Reading an antibody interface with a Bdellovibrionales Fdx protein

The target is an Fdx protein from Bdellovibrionales, or possibly one domain of it: MKEFLTVSSKSGKIISFLPENIDVSVSQKDHSVLAVAIRAKVPLNHTCGGNATCGTCRVLVVKGLEKLPPRNELEQEMAEDRGFQPFERLACQIEPVDGLTVEIPLSDD

The starting binder is an antibody Fv, made of a heavy and a light variable domain: VH: EVQLVESGGGLVQPGGSLRLSCAASGFTISKNSMNWVRQAPGKGLEWVSWINDLSDFAYYADSVKGRFTISRDNAKNSLSLQMNSLRDEDTAVYYCARLQFDTSIGGKNVWGQGTTVTVSS VL: DIQMTQSPSSVSASVGDRVTITCRASQGINDDLAWYQQKPGKAPKFLIYAASSLQSGVPSRFSGSGSGTDFTLTISSLQPEDFATYYCLQYIRLPLTFGGGTKVEIK

Predicted starting complex, target first:
């Protein structure tokens, strides 16, 4: 008798991106919401390459902010400098959690 | 010394337009998100609109979406609210406000004294 | 949208009384809740943020507590200048939403 161990390569976590209304399954290699967005080809700016120095990966957390840990030190420094609201987060600095919905800037005008 | 002063309120007929202005002094709006909040006579506070420091996000209450436009002029250190297709239920005192809740750097909330908009035929 | 339900809608109390105002969110907001005081003809005055953090210059008789969905503003010993309407505000997400207000009247 052989036992099958079913191992999901997915975390079972879903991130939703607005306004595109795209649901993306989180991969085990996705260590940030930005990584999820890049893999899913969501058009999210990341001028500094995810280093929390430019603020261009800014997203609005539409749902699920209560599930996120507090900002890390790098994100908090940017947030204080730019006066972020609690629902303004850097996608490069937040780990994917199940049920997170974020909105990205649409217009460059 | 930190101050917000609204202007542009008045009497307007339904379907009309008004542009509210908010002059900031004692701080720079370019590093702050800004809000409009209104209060109808005898009623509670209602959030109306928000624009972030970069102006790359602007949001509106459902009751005003598509009719109102928030904007800022960083060179003039001012905030504006363009109000079109006005309705009776838009009658209120309109406040501009800097609402900051997560900062150790001083200056948490700044509210203007409000400007009154009356929409009446 | 997150609905904020305040109670009571009004309260009459004497100077020196302890006054408690509650605010309930329709879904979890962590501690992203502020309290405001408003007197007639005036802009709102910021009292408390992060559910329990007292704004500089606010008298220590004001305190806030709660997390998640249930929040309380307490005035430990009511003073004549505390006659006002009090509002809670959630700021965890847009649209920002105020509670309906609680009018505190001095007997």
């Amino acid at each position: 008798m052989k036992e099958f161990l079913t191992v999901s390569s997915k975390s079972g976590k879903i991130i939703s991106f607005l306004p595109e209304n795209i649901d993306v399954s989180v991969s085990q290699k996705d260590h940030s919401v930005l990584a999820v967005a890049i893999r899913a080809k969501v058009p999210l700016n990341h001028t500094c390459g995810g280093n929390a120095t430019c603020g261009t990966c800014r997203v609005l957390v539409v749902k699920g902010l209560e599930k996120l840990p507090p900002r890390n030190e790098l994100e908090q420094e940017m947030a204080e400098d730019r006066g972020f609201q609690p629902f303004e987060r850097l996608a490069c600095q937040i780990e994917p959690v199940d049920g997170l919905t974020v909105e990205i800037p649409l217009s460059d005008d | 010394e930190v101050q917000l002063v609204e202007s542009g309120g008045g009497l307007v007929q339904p379907g009309g337009s008004l542009r509210l202005s908010c002059a900031a002094s004692g701080f720079t709006i370019s590093k702050n998100s800004m809000n409009w909040v209104r209060q109808a006579p005898g009623k509670g506070l209602e959030w109306v609109s928000w624009i972030n420091d970069l102006s790359d996000f602007a949001y509106y209450a459902d009751s005003v979406k598509g009719r109102f436009t928030i904007s800022r002029d960083n060179a003039k250190n001012s905030l504006s609210l363009q109000m079109n297709s006005l309705r009776d239920e838009d009658t209120a005192v309109y406040y501009c406000a800097r609402l900051q809740f997560d900062t150790s750097i001083g200056g948490k909330n700044v509210w203007g004294q409000g400007t009154t908009v009356t929409v009446s035929s | 949208d997150i609905q904020m339900t305040q109670s009571p809608s009004s309260v009459s109390a004497s100077v020196g009384d302890r006054v408690t105002i509650t605010c309930r969110a329709s879904q979890g907001i962590n501690d992203d809740l502020a309290w405001y005081q408003q007197k007639p003809g005036k802009a709102p005055k910021f009292l408390i943020y992060a559910a329990s953090s007292l704004q500089s210059g606010v008298p220590s008789r004001f305190s806030g507590s709660g997390s998640g969905t249930d929040f309380t503003l307490t005035i430990s010993s009511l003073q004549p200048e505390d006659f006002a309407t009090y509002y809670c505000l959630q700021y965890i997400r847009l649209p920002l939403t105020f509670g309906g207000g609680t009018k505190v009247e001095i007997k």

The site centers on a target loop running from G83 to F87 and on nearby strand residues, including R58, L60, E88 and E103. Heavy W50, F57 and Y59 lay their aromatic rings against the strands, while the light chain meets the target's P86, F87, L65 and E66. Antibody residues are marked heavy or light and numbered sequentially along each chain; unmarked residues belong to the target.

None of these binders has been made or tested, and all structures and binding effects are predictions.

Heavy W50, in CDR-H2, rests against the target's L60, Q85, F87 and E88. Could heavy W50->Y boost predicted affinity? No, it is predicted to reduce binding sharply, and the starting design stays. The candidate cannot be placed on the target with confidence, so its contacts are unknown. Tyrosine's single ring may be too small to cover the surface that tryptophan spans.

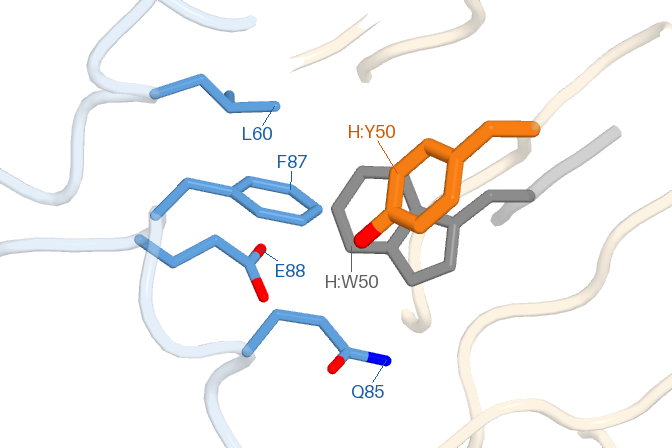
Heavy W50->Y, with the old side chain in gray, the new one in orange, and target residues L60, Q85, F87 and E88 in blue. The close-ups each come from a single predicted structure, whose polar contacts are dashed; the text follows the consensus of the predictions, so the two can differ.

Light L94, in CDR-L3, leans on the target's F87. How does light L94->H change binding? It erodes predicted binding badly, so leucine stays. Histidine still meets F87, and elsewhere heavy L54 shifts from R58 to R82. A polar ring is probably a poor substitute for a greasy side chain here, even though the contact survives.

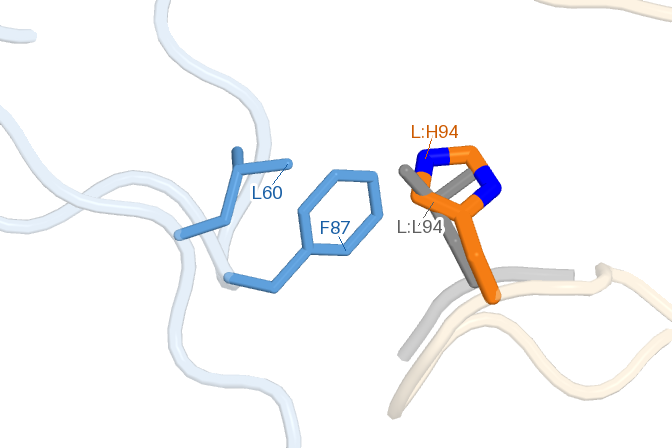
Light L94->H beside target residues L60 and F87.

Heavy I105, in CDR-H3, only grazes the target's E80. Does heavy I105->L improve, impair or maintain modelled binding? It is expected to maintain it, and the mutation is not kept. Leucine sits more fully against E80, but trading one hydrocarbon shape for another presumably offers little to a charged partner.

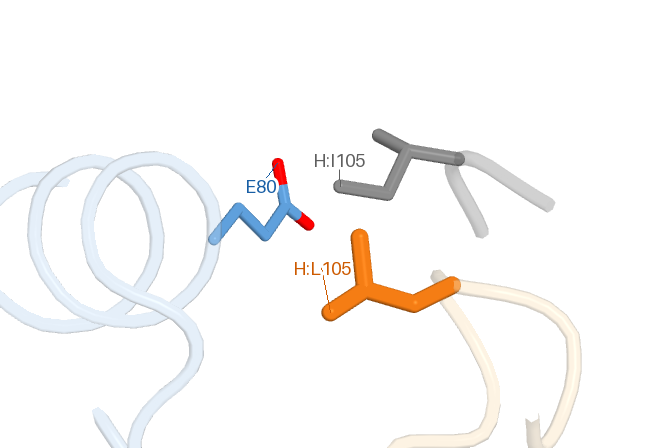
Heavy I105->L beside target residue E80.

Heavy I29, in CDR-H1, has no lasting contact with the target. Could heavy I29->F strengthen computed binding? Yes, it is predicted to, and this candidate becomes the best design so far. Phenylalanine makes no lasting contact either. Elsewhere, heavy Q100 gains a hydrogen bond to the backbone of G83, while heavy D53 and heavy L54 lose their packing against R82 and R58, respectively. The larger ring may settle its own loop and nudge the neighboring ones, though the contacts alone do not explain the gain.

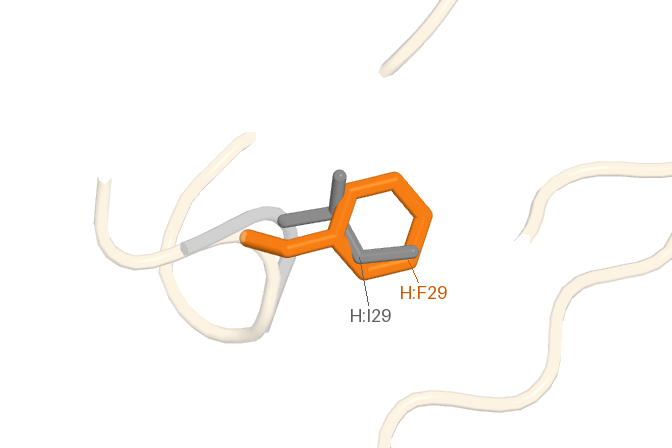
Heavy I29->F, with no target residue close enough to be drawn.

Heavy D102, in CDR-H3, forms a hydrogen bond with the target's Q76. What does heavy D102->T do to binding? It leaves predicted binding about as it is, and aspartate stays. Threonine gives up the bond and just brushes F84. That bond may be worth little, as often happens when water can satisfy the same polar groups.

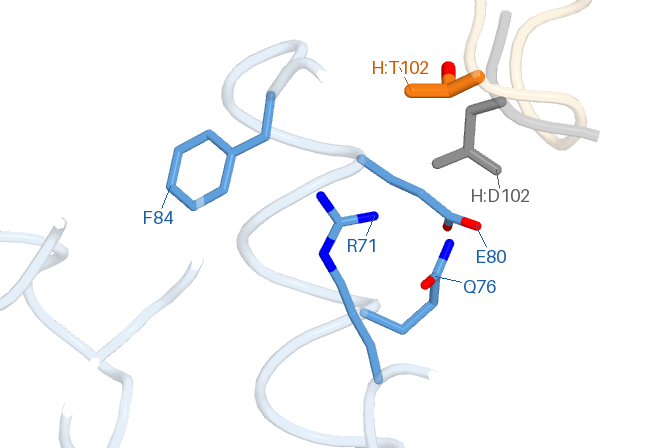
Heavy D102->T among target residues R71, Q76, E80 and F84.

Light R93, in CDR-L3, pairs with the target's E66 in the starting design, but in the best design so far it only skims V61, V62, K63 and F87. Is light R93->Q likely to help, hurt or make no difference? It is expected to make little difference and is set aside. Glutamine skims the same residues, which suggests that the positive charge is not essential here.

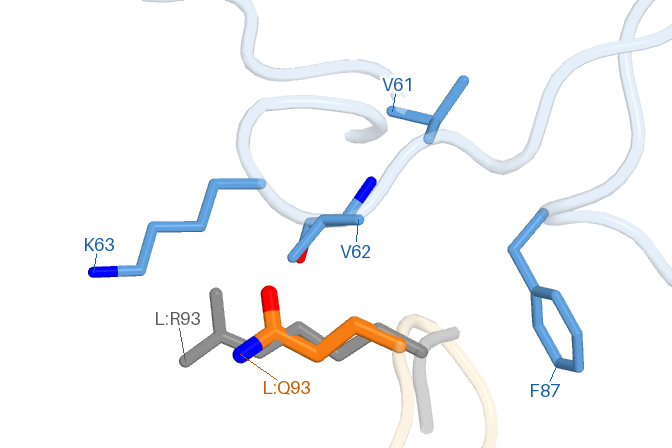
Light R93->Q near target residues V61, V62, K63 and F87.

Heavy L54, in CDR-H2, now lies at the fringe of the target's R58 and R82. Could heavy L54->V raise predicted affinity? No, modelled binding stays about level, and leucine remains. The shorter valine has the same faint contact with both arginines, so neither side chain seems to bear much of the load.

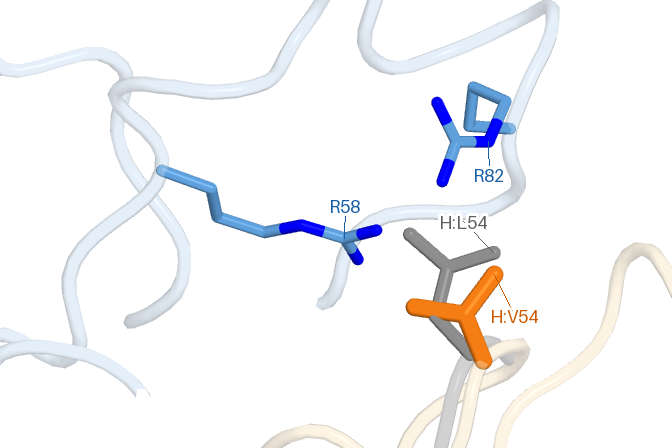
Heavy L54->V near target residues R58 and R82.

Heavy K31, in CDR-H1, makes a salt bridge with the target's D81. How does heavy K31->S affect binding? Computed binding hardly moves, and lysine is retained. Serine loses the bridge and only brushes D81, R82 and G83. Meanwhile, heavy D56 gains a salt bridge with R58, and light L94 reaches L60. These contacts may offset the loss, or the original bridge may contribute little.

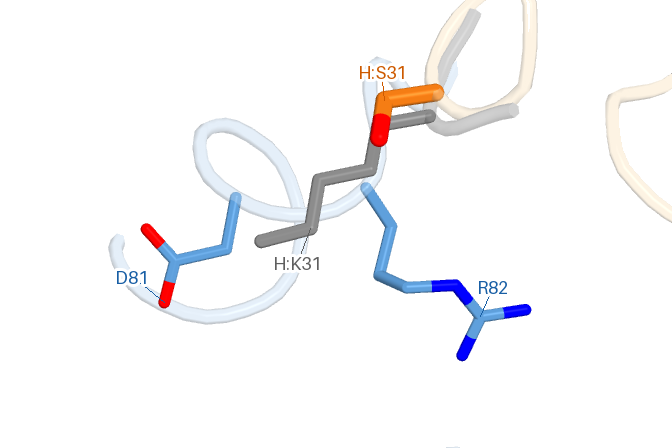
Heavy K31->S beside target residues D81 and R82.

Heavy Q100, in CDR-H3, holds a hydrogen bond to the backbone of the target's G83. Does heavy Q100->Y strengthen, weaken or preserve modelled binding? It is expected to preserve it, and glutamine stays. Tyrosine lies against G83 in place of the bond, apparently an even trade. This also cautions against crediting that bond alone for the gain from heavy I29->F.

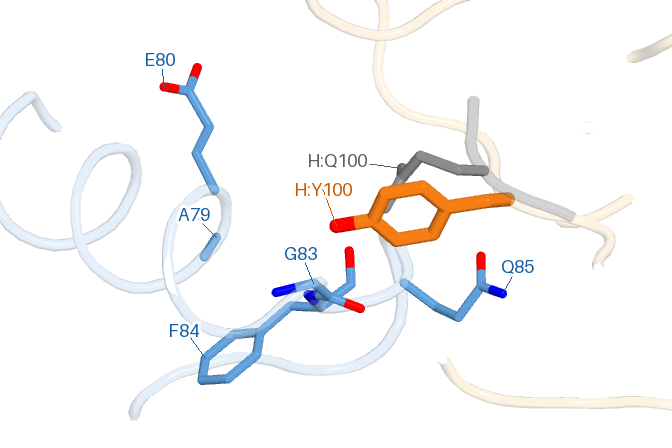
Heavy Q100->Y among target residues A79, E80, G83, F84 and Q85.

Light L94 still rests on the target's F87. Could light L94->D tighten computed binding? No, it is predicted to weaken it greatly, and the mutation is dropped. No reliable bound arrangement emerges, so there are no new contacts to read. Aspartate is short, charged and costly to pull out of water. Taken with the histidine candidate, it suggests that this position needs a nonpolar partner for F87.

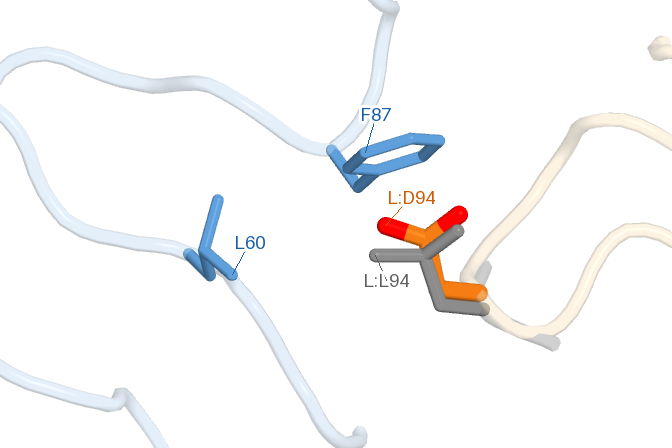
Light L94->D, laid onto the earlier design's pose, with target residues L60 and F87.

Light I92, in CDR-L3, sits against the target's L65 and E66. What happens to binding with light I92->S? It is predicted to stay much the same, and isoleucine remains. Serine makes only glancing contact with L65 and F87. Across the interface, heavy K31 settles against D81 and R82, heavy D53 also closes on R82, and heavy Q100 loses its bond to G83. The interface seems able to absorb a small polar residue here, perhaps through those adjustments.

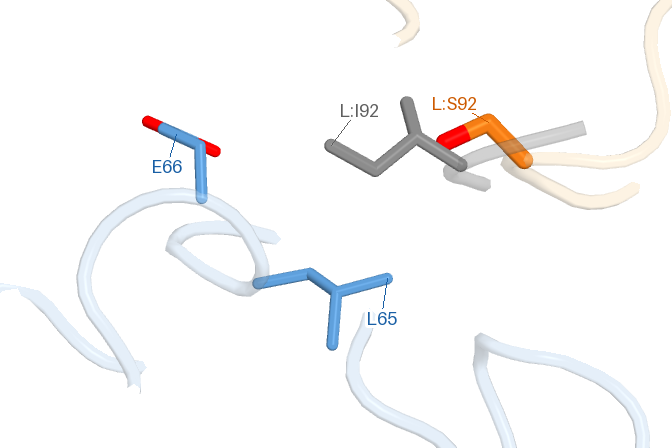
Light I92->S beside target residues L65 and E66.

Heavy K31 still pairs with the target's D81. Would heavy K31->R improve, impair or maintain predicted binding? It is expected to maintain it and is not carried forward. Arginine keeps both the positive charge and the salt bridge. Since lysine, arginine and serine all fare alike, the position appears tolerant and the bridge optional.

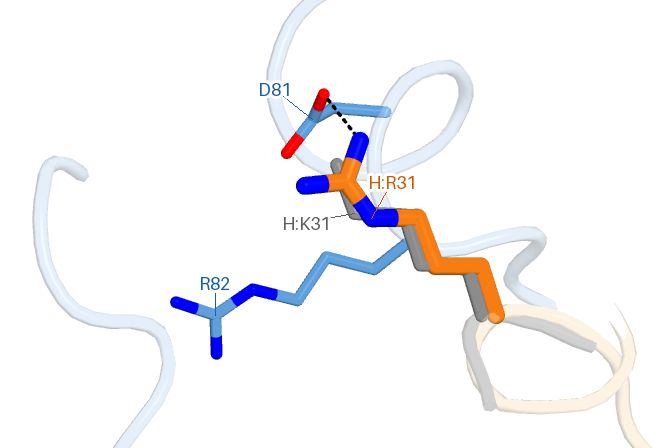
Heavy K31->R beside target residues D81 and R82.

Heavy F57, in CDR-H2, covers the target's V59, L60, E103, I104 and P105. Could heavy F57->G boost modelled affinity? No, it is predicted to reduce binding, so phenylalanine stays. Glycine has no lasting contact with the target, and heavy W50 loses its packing against Q85. Heavy D56 gains a salt bridge with R58 and light L94 reaches L60, but these apparently cannot replace a broad ring on a largely nonpolar patch. Glycine may also loosen the loop.

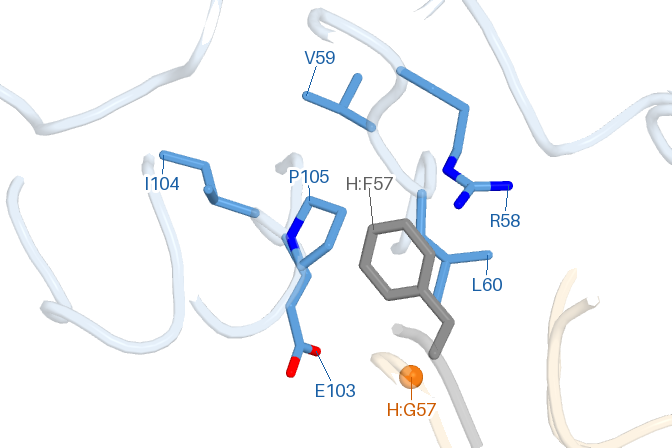
Heavy F57->G with target residues R58, V59, L60, E103, I104 and P105.

Heavy N52, in CDR-H2, is only just in touch with the target's R58 and E88. How does heavy N52->S change binding? It boosts predicted binding and joins heavy I29->F in the best design so far. Serine touches the same residues just as lightly, but heavy D56 now forms a salt bridge with R58. The smaller side chain may let the loop fit better around that arginine. The bridge is unlikely to be the whole explanation, since it also appears in candidates that bring no gain.

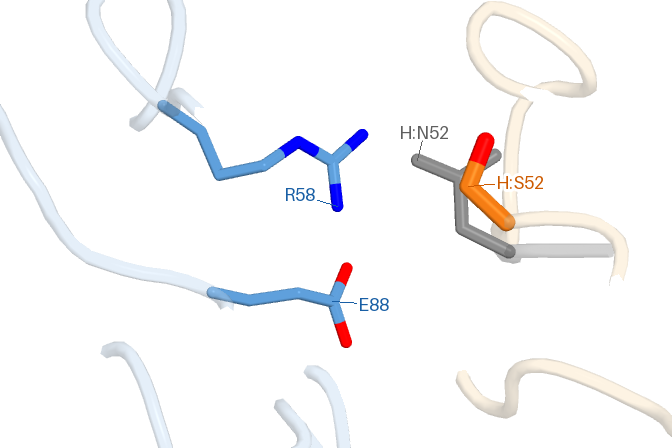
Heavy N52->S near target residues R58 and E88.

Heavy S33, in CDR-H1, forms a hydrogen bond with the target's Q85. Does heavy S33->N help computed binding, harm it or leave it level? It is expected to harm it severely, and serine is retained. Asparagine bonds to E88 instead. Heavy Y59 loses its hydrogen bond to E103, and light R93 loses a contact with K63. Heavy D53 is no longer close to the like-charged E88, but any relief seems too small to compensate. The longer side chain probably crowds a tight spot and shifts the surrounding interface.

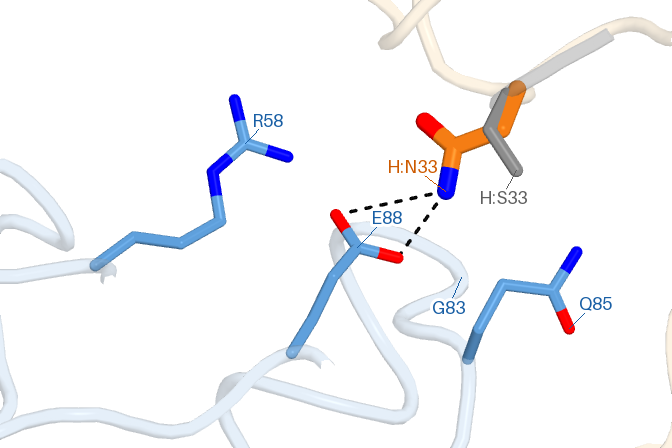
Heavy S33->N among target residues R58, G83, Q85 and E88.

Light D32, in CDR-L1, now makes only faint contact with the target's L65 and P86. Could light D32->Y increase modelled affinity? Yes, it is predicted to boost binding, and the mutation is kept. Tyrosine settles against both residues. Leucine and proline offer nonpolar surfaces with no charge for aspartate to pair with, so an aromatic ring is plausibly the better match.

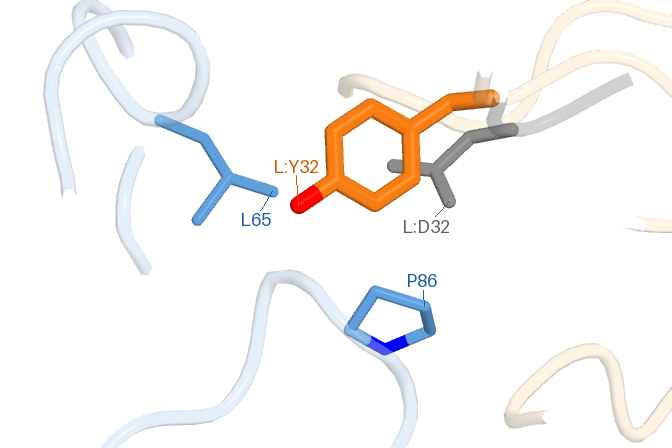
Light D32->Y beside target residues L65 and P86.

The best design overall combines heavy I29->F, heavy N52->S and light D32->Y. It is predicted to bind far better than the starting design, and its interface is modelled with confidence.

Its sequence is: VH: EVQLVESGGGLVQPGGSLRLSCAASGFTFSKNSMNWVRQAPGKGLEWVSWISDLSDFAYYADSVKGRFTISRDNAKNSLSLQMNSLRDEDTAVYYCARLQFDTSIGGKNVWGQGTTVTVSS VL: DIQMTQSPSSVSASVGDRVTITCRASQGINDYLAWYQQKPGKAPKFLIYAASSLQSGVPSRFSGSGSGTDFTLTISSLQPEDFATYYCLQYIRLPLTFGGGTKVEIK

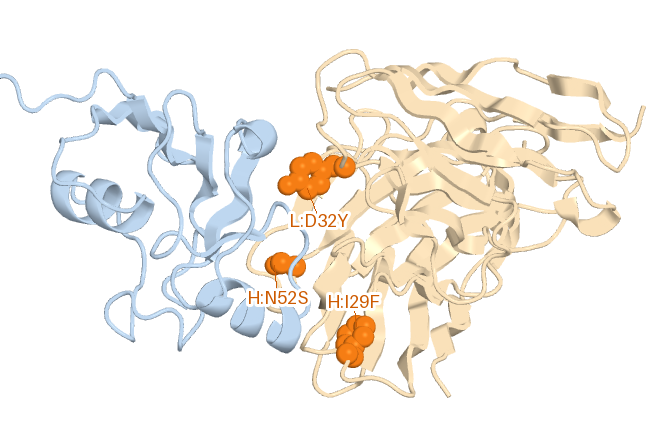
The whole final complex, with the target in pale blue, the binder in pale orange, and the side chains that differ from the start as orange spheres.

For this target, the predictions favor a binder that covers the nonpolar surface around L60, P86 and F87. That means tryptophan at heavy 50, a broad ring at heavy 57 reaching toward P105, a nonpolar side chain such as leucine at light 94 against F87, and tyrosine at light 32 over L65 and P86. They favor small residues close by, with serine preferred to asparagine both at heavy 33, where it bonds to Q85, and at heavy 52, near R58. Phenylalanine at heavy 29 appears to help indirectly.

Heavy 31, 54, 100, 102 and 105 and light 92 and 93 tolerate the mutations tried, even some that remove a salt bridge or hydrogen bond. The changes the predictions argue against are shrinking or removing the rings at heavy 50 and 57, putting a polar or charged group at light 94, and enlarging the serine at heavy 33.